# Mutating a helical minibinder against a Dadabacteria carrier domain

The target was a carrier domain-containing protein from unclassified Candidatus Dadabacteria, possibly just one domain of it.

Target sequence: MRDAIKSRVKKILSVNMLKDIDLQELGDDTPLLDYGVGIDSVSRLEFLVALEEEFGVRLDEGEITPDFFETVDSISDYISRRVP

Starting 93-residue binder: SLLARIYMLATTVIMVKNRIPEVKAMIREIKRRAAEENQGGLSPKQRSDVDWFKRKVKFHHKVARVFKNRLIATANAYYAATGRVVDVEELLQ

Predicted starting complex, target first:
């Protein structure tokens, strides 16, 4: 379950957020800011909506801390608590 | 509070909508450079970049719609709780 979530999160990043990214370089604990993800508010909102659509969940932006966008691990952990 | 959330959502919708012209401008710049470099043709990489940014424009429109729908729902909840009406279209101007 968690590994499947991580894989889907990485796919969303490569398709929606990171043009020309090498997925092999995208580690589970690598700060996403190193790739420019989440630098601006609109990019973070795009990513949030993409995650909601992929996983069928509602991610309350009022409850999302800056740490949410820190790594694939942190995103996957949060999502795993919200899926059925 | 619900009222604070209404204003936050309205700001969010406006911010996303204002980004769309900026993304469209990136497409125009790629096409302008192609005219200079390739006698009007897009290279394969330039075509790929244009397609990427076109998808980004479409996705920004979707994001704005998602948050506008949340704004409307929150305004309805505010009315149900307080009897007060918030004009969503006025907020988004």
């Amino acid at each position: 379950m968690r590994d499947a979530i991580k894989s889907r999160v990485k796919k969303i990043l490569s398709v929606n957020m990171l043009k020309d990214i090498d997925l092999q370089e995208l580690g589970d604990d690598t700060p996403l800011l190193d790739y420019g993800v989440g630098i601006d508010s609109v990019s973070r909102l795009e990513f949030l909506v993409a995650l909601e659509e992929e996983f069928g969940v509602r991610l309350d932006e009022g409850e999302i801390t800056p740490d949410f966008f820190e790594t694939v691990d942190s995103i996957s952990d949060y999502i795993s608590r919200r899926v059925p | 509070s619900l009222l604070a959330r209404i204003y936050m959502l309205a700001t969010t919708v406006i911010m996303v909508k204002n980004r769309i012209p900026e993304v469209k401008a990136m497409i125009r710049e790629i096409k302008r450079r192609a005219a200079e470099e390739n006698q009007g043709g897009l290279s394969p990489k330039q075509r790929s970049d244009v397609d990427w940014f076109k998808r980004k424009v479409k996705f920004h429109h979707k994001v704005a719609r998602v948050f506008k729908n949340r704004l409307i729902a929150t305004a309805n909840a505010y009315y149900a709780a307080t009897g007060r009406v918030v004009d969503v279209e006025e907020l988004l101007q």

The site centred on a target helix that presents hydrophobic V42, L45 and V49 among acidic E46, E52 and E53. On one side lay the target's N16, K19 and D20, and on the other its R58 and E61. The binder's second helix made most of the contacts, assisted by its first.

All structures and outcomes here reflect a prediction model's view of the interface, not laboratory measurements. Each mutant was built on and compared with the baseline, the best design up to that point. Mutations always refer to the binder.

## F53G and F67Y

This pair in the second helix was predicted to weaken binding. Glycine gave up the contact between binder F53 and target K19, while tyrosine still lay against target L45 and V49. Glycine also favours helices poorly, making it a plausible culprit, but the mutations were not separated. The baseline stood.

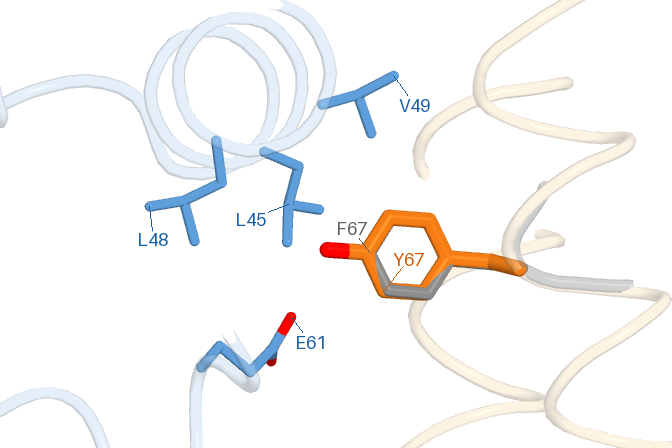
F67Y beside target L45, L48, V49 and E61, with the old side chain gray, the new one orange and target residues blue. Here and below, any dashes link polar atoms that lie close in one sampled model; a bond that most other predictions lack is treated as absent in the text.

## D49E and K56Q

Together, D49E and K56Q were predicted to be deleterious and were dropped. Glutamate preserved the salt bridge to target K19. Glutamine lost the lysine's bridge to target E46, and its backbone hydrogen bond moved from target N16 to V15. Binder K45 also lost its bridge to target D20, so no single cause stood out.

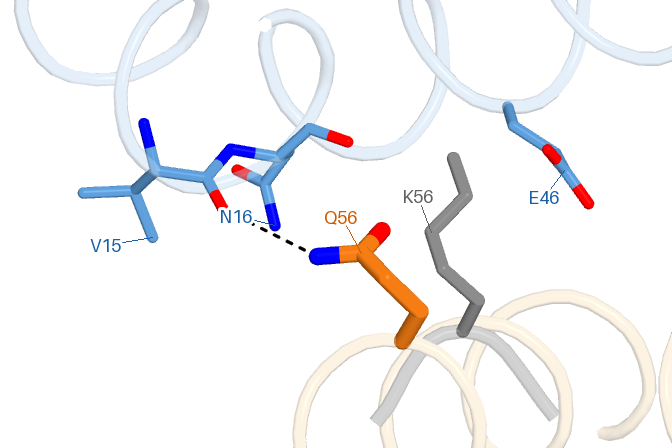
K56Q with target V15, N16 and E46.

## K45R

The model rated K45R neutral, and the baseline stayed. Like lysine, arginine paired with target D20 while sitting near the positive target K19, so attraction and repulsion probably balanced much as before. Binder S48 gained a hydrogen bond to that lysine without evident benefit.

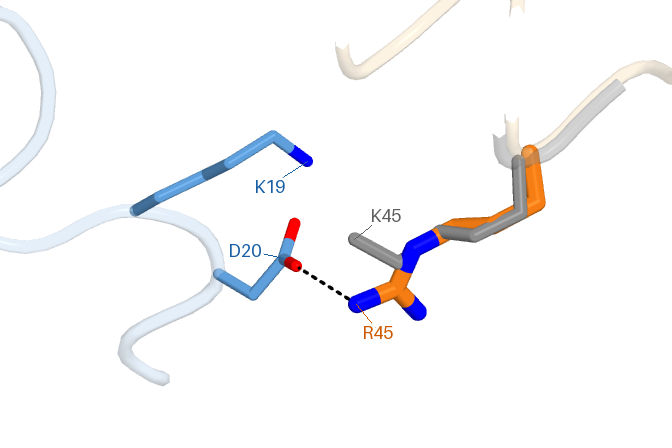
K45R near target K19 and D20.

## K45N

K45N was predicted to be harmless, though it was not adopted. The shorter, uncharged asparagine made no lasting contact, giving up both the bridge to target D20 and the proximity to target K19. This suggested that the original charge contributed little overall.

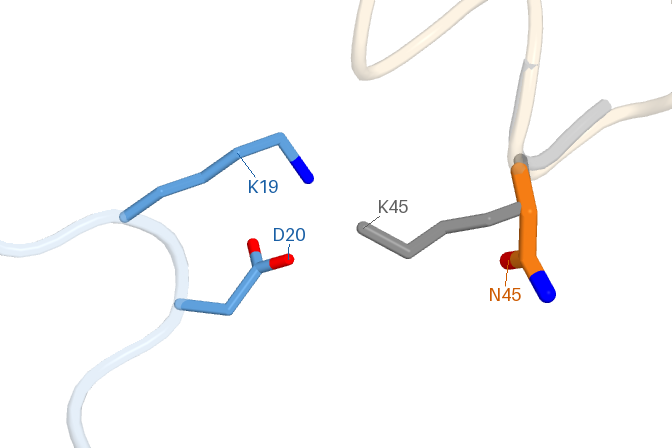
K45N with target K19 and D20.

## R70Y

R70Y made the design less likely to bind, by the model, and was discarded. On the second helix, arginine had formed salt bridges with target E52 and E61. Tyrosine hydrogen-bonded to E52 and still touched target R58, but could not pair charges. The bridges apparently outweighed any repulsion from R58.

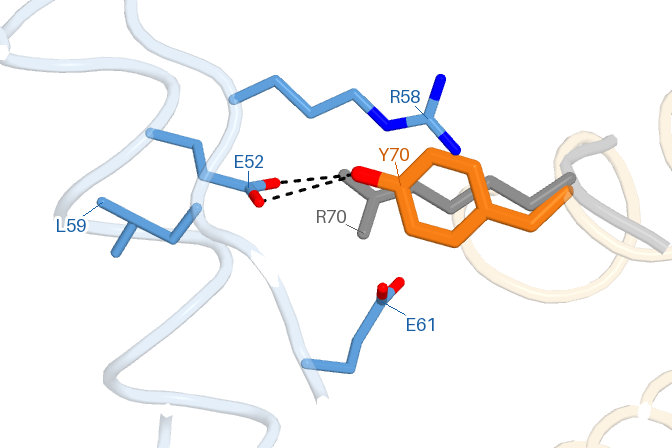
R70Y among target E52, R58, L59 and E61.

## R5Y and V63A

The combination was predicted to be harmful and was not kept. In the first helix, tyrosine removed a positive charge near target R58 and hydrogen-bonded to target E61. In the second, alanine only grazed target E46 and V49, where valine had fitted snugly. Thinner packing at the centre was a likely, though untested, explanation.

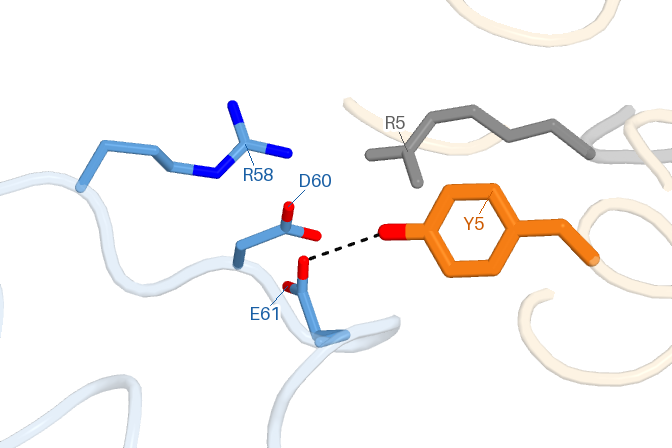
R5Y near target R58, D60 and E61.

## T12N

T12N, in the first helix, was predicted to strengthen binding and became the baseline. Asparagine retained threonine's contact with target L45 and added a hydrogen bond to target E61. Its amide reaches farther than threonine's hydroxyl, which probably let it satisfy a carboxylate beside the hydrophobic patch.

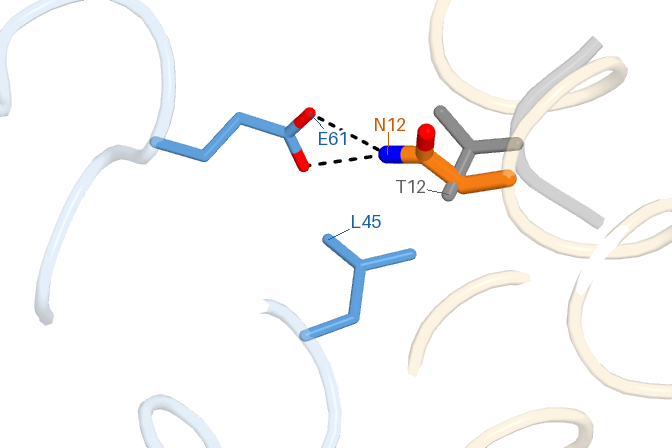
T12N with target L45 and E61.

## F59K and F67D

These mutations were predicted to diminish binding sharply and were rejected. Binder F59 had covered target E46, V49 and A50; lysine kept E46 but turned to hydrogen-bond with target N16 and the V15 backbone. Aspartate lost the hold of binder F67 on target L45 and V49. Both rings over V49 were therefore gone, and a carboxylate is a poor partner for a hydrophobic patch ringed by acids.

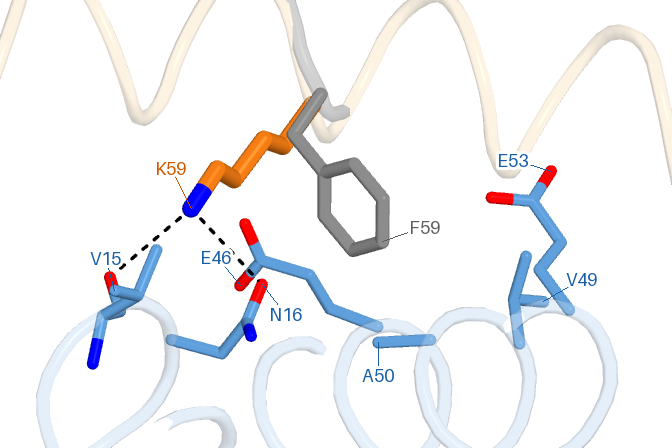
F59K among target V15, N16, E46, V49, A50 and E53.

## K68Y

For K68Y the prediction was neutral, leaving the baseline in place. Although this position neighbours binder F67 on the second helix, neither lysine nor tyrosine engaged the target consistently.

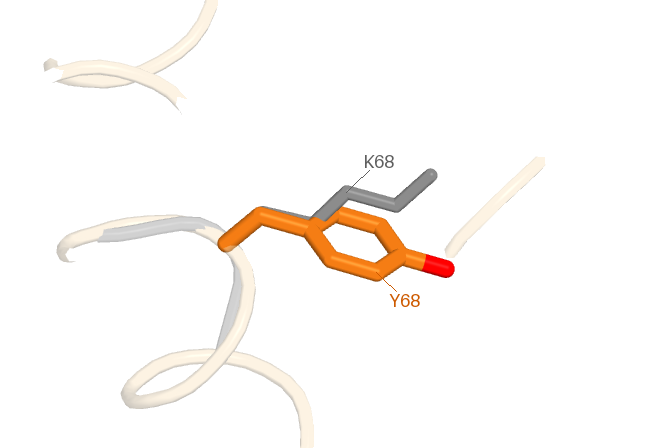
K68Y, with no target residue close enough to draw.

## R5G

Removing the side chain with R5G was predicted to be harmless, but was not carried forward. In this baseline, arginine bridged to target D60 while lying near target R58. Glycine did neither, so a favourable and an unfavourable interaction may have cancelled.

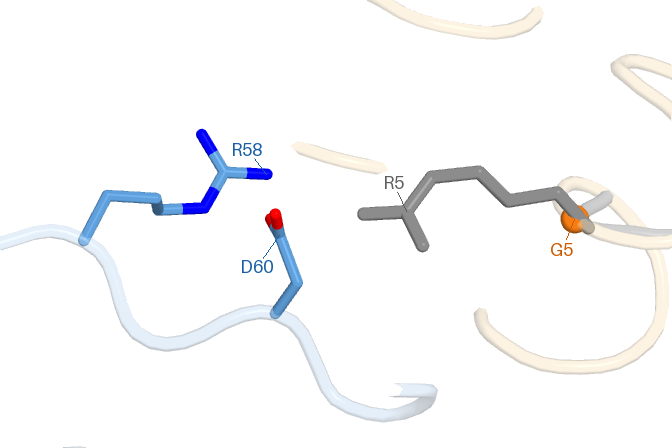
R5G near target R58 and D60.

## K45M and F59K

This mutant was about as likely to bind as the baseline, by the model, and was not retained. Methionine let go of target D20. Lysine at 59 again left target V49 and A50, touching target E46 and hydrogen-bonding to N16. That F59K was tolerated here suggested that the earlier large loss came from F67D, or from removing both rings at once.

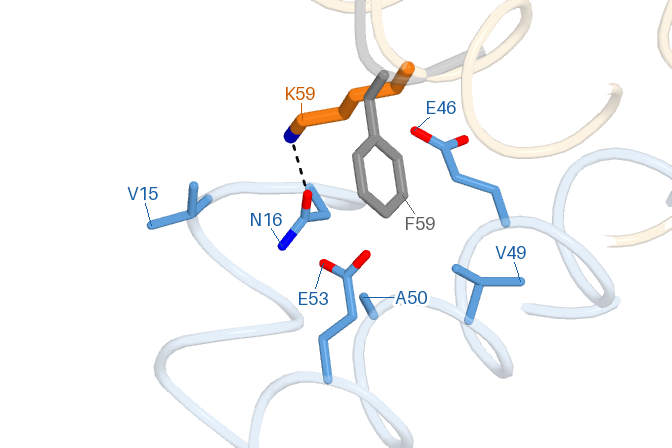
F59K, from the mutant with K45M, among target V15, N16, E46, V49, A50 and E53.

## R19K and F59R

Neither gain nor loss was predicted for R19K with F59R, so the baseline held. The binder's new lysine in the first helix preserved the bridge to target D40 and the contact with V42. Arginine at 59 exchanged target V49 and A50 for hydrogen bonds to N16 and a bridge to E46. Polar contacts could apparently stand in for the ring here.

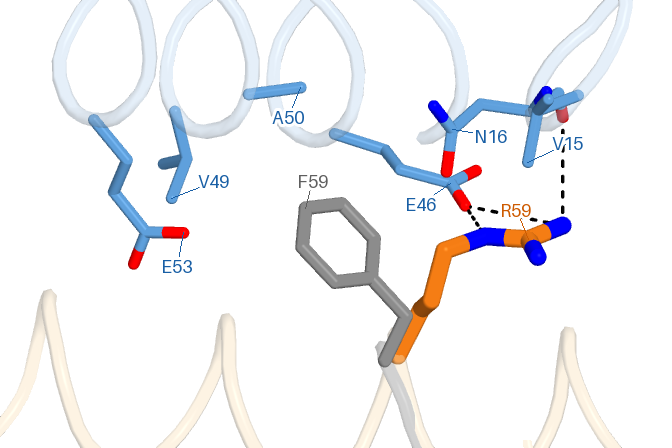
F59R among target V15, N16, E46, V49, A50 and E53.

## M8H and F67W

The pair was predicted to be neutral and was set aside. Histidine, in the first helix, kept methionine's contact with target E61 and added a hydrogen bond to it. Tryptophan covered target L45 and V49 and extended to E61, while binder F59 slipped off V49. There seemed to be room for a larger ring, but no net reward.

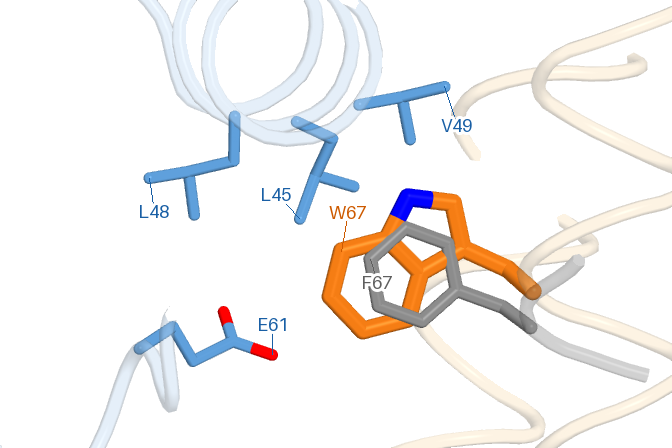
F67W with target L45, L48, V49 and E61.

## F67M

By the model, F67M was harmless, and the baseline was unchanged. Methionine stayed against target L45 and traded V49 for E61, while binder L9 and V16 picked up target E61 and V42, respectively. Hydrophobic bulk seemed to suffice at 67 without an aromatic ring.

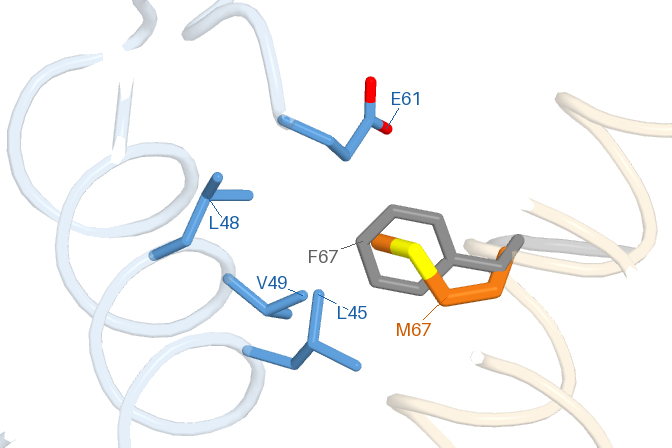
F67M with target L45, L48, V49 and E61.

## K56A

K56A left predicted binding about the same and was not adopted. Alanine lost both the hydrogen bond to the target N16 backbone and the bridge to target E46, although binder V63 regained contact with E46. The lysine thus appeared dispensable, and its lost bridge alone was unlikely to explain the result for D49E with K56Q.

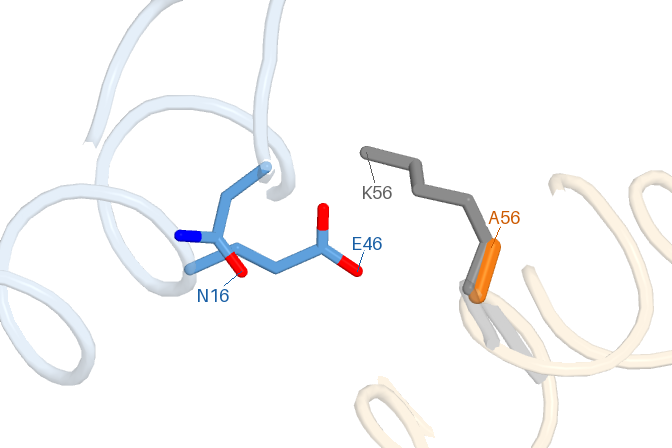
K56A near target N16 and E46.

## R5K and H60L

R5K with H60L was predicted to boost binding, and this mutant took over as the baseline. Lysine remained near target R58 but lacked arginine's bridge to D60. Histidine, on the second helix, had only brushed target V42 and E46 in the preceding baseline, whereas leucine settled against E46. A better fit to the glutamate's aliphatic stem was a plausible reason, although neither mutation was tried alone.

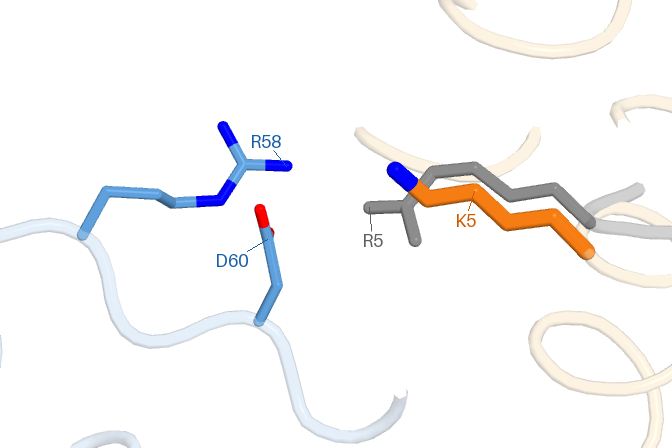
R5K near target R58 and D60.

## I30T and K45R

Adding I30T and K45R was predicted to be neutral, and neither was kept. Position 30, in the first helix, made no regular target contact with either side chain. Arginine again reproduced lysine's relationship with target K19 and D20, and shifts around binder W52 and F53 had no evident net effect.

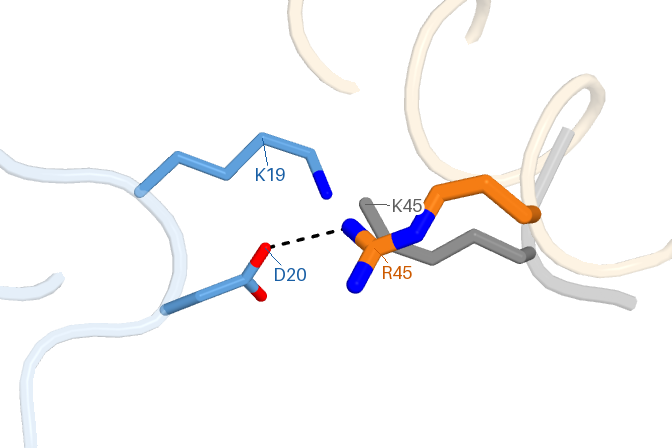
K45R, from the mutant with I30T, near target K19 and D20.

## I6V

The model found I6V harmless but no improvement, so the baseline remained. Neither isoleucine nor the slightly smaller valine held a contact with the target from this first-helix position.

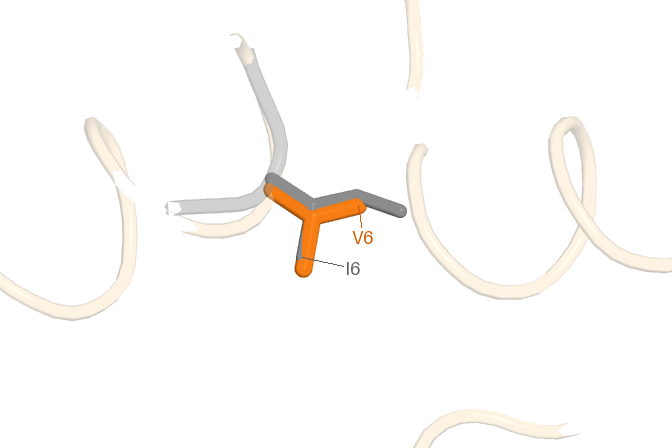
I6V, with no target residue near enough to show.

## The resulting design

The best design carried R5K, T12N and H60L. It was predicted to be far more likely to bind than the start, and its interface was modelled with confidence.

Final sequence: SLLAKIYMLATNVIMVKNRIPEVKAMIREIKRRAAEENQGGLSPKQRSDVDWFKRKVKFLHKVARVFKNRLIATANAYYAATGRVVDVEELLQ

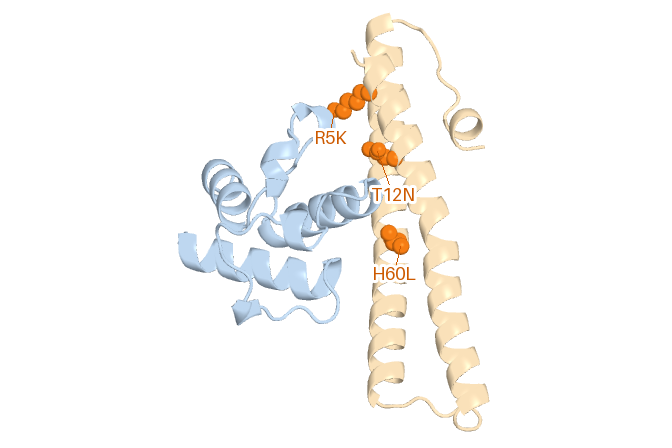
The whole final complex, with the target pale blue, the binder pale orange and side chains that differ from the start as orange spheres.

## What the target wants

The predictions favoured hydrophobic cover over target L45 and V49, supplied by binder F59, V63, V66 and F67. Phenylalanine and methionine both served at 67, as did tryptophan alongside M8H. Position 59 accepted long, positive side chains in mutants that retained F67. Leucine at 60, introduced with R5K, suited the flank of target E46.

Around that patch, the model favoured partners for the target's acids: asparagine at binder position 12 for E61, and arginine at 70 for E52. Binder positions 19 and 62 also held salt bridges, to target D40 and E53, though their charges were never removed. Binder positions 5, 45, 56 and 68 tolerated substantial changes.

The predictions argued against tyrosine at 70 and, most strongly, against aspartate at 67 combined with lysine at 59. Shrinking binder F53 or V63 also looked risky, although each was tested only alongside another mutation.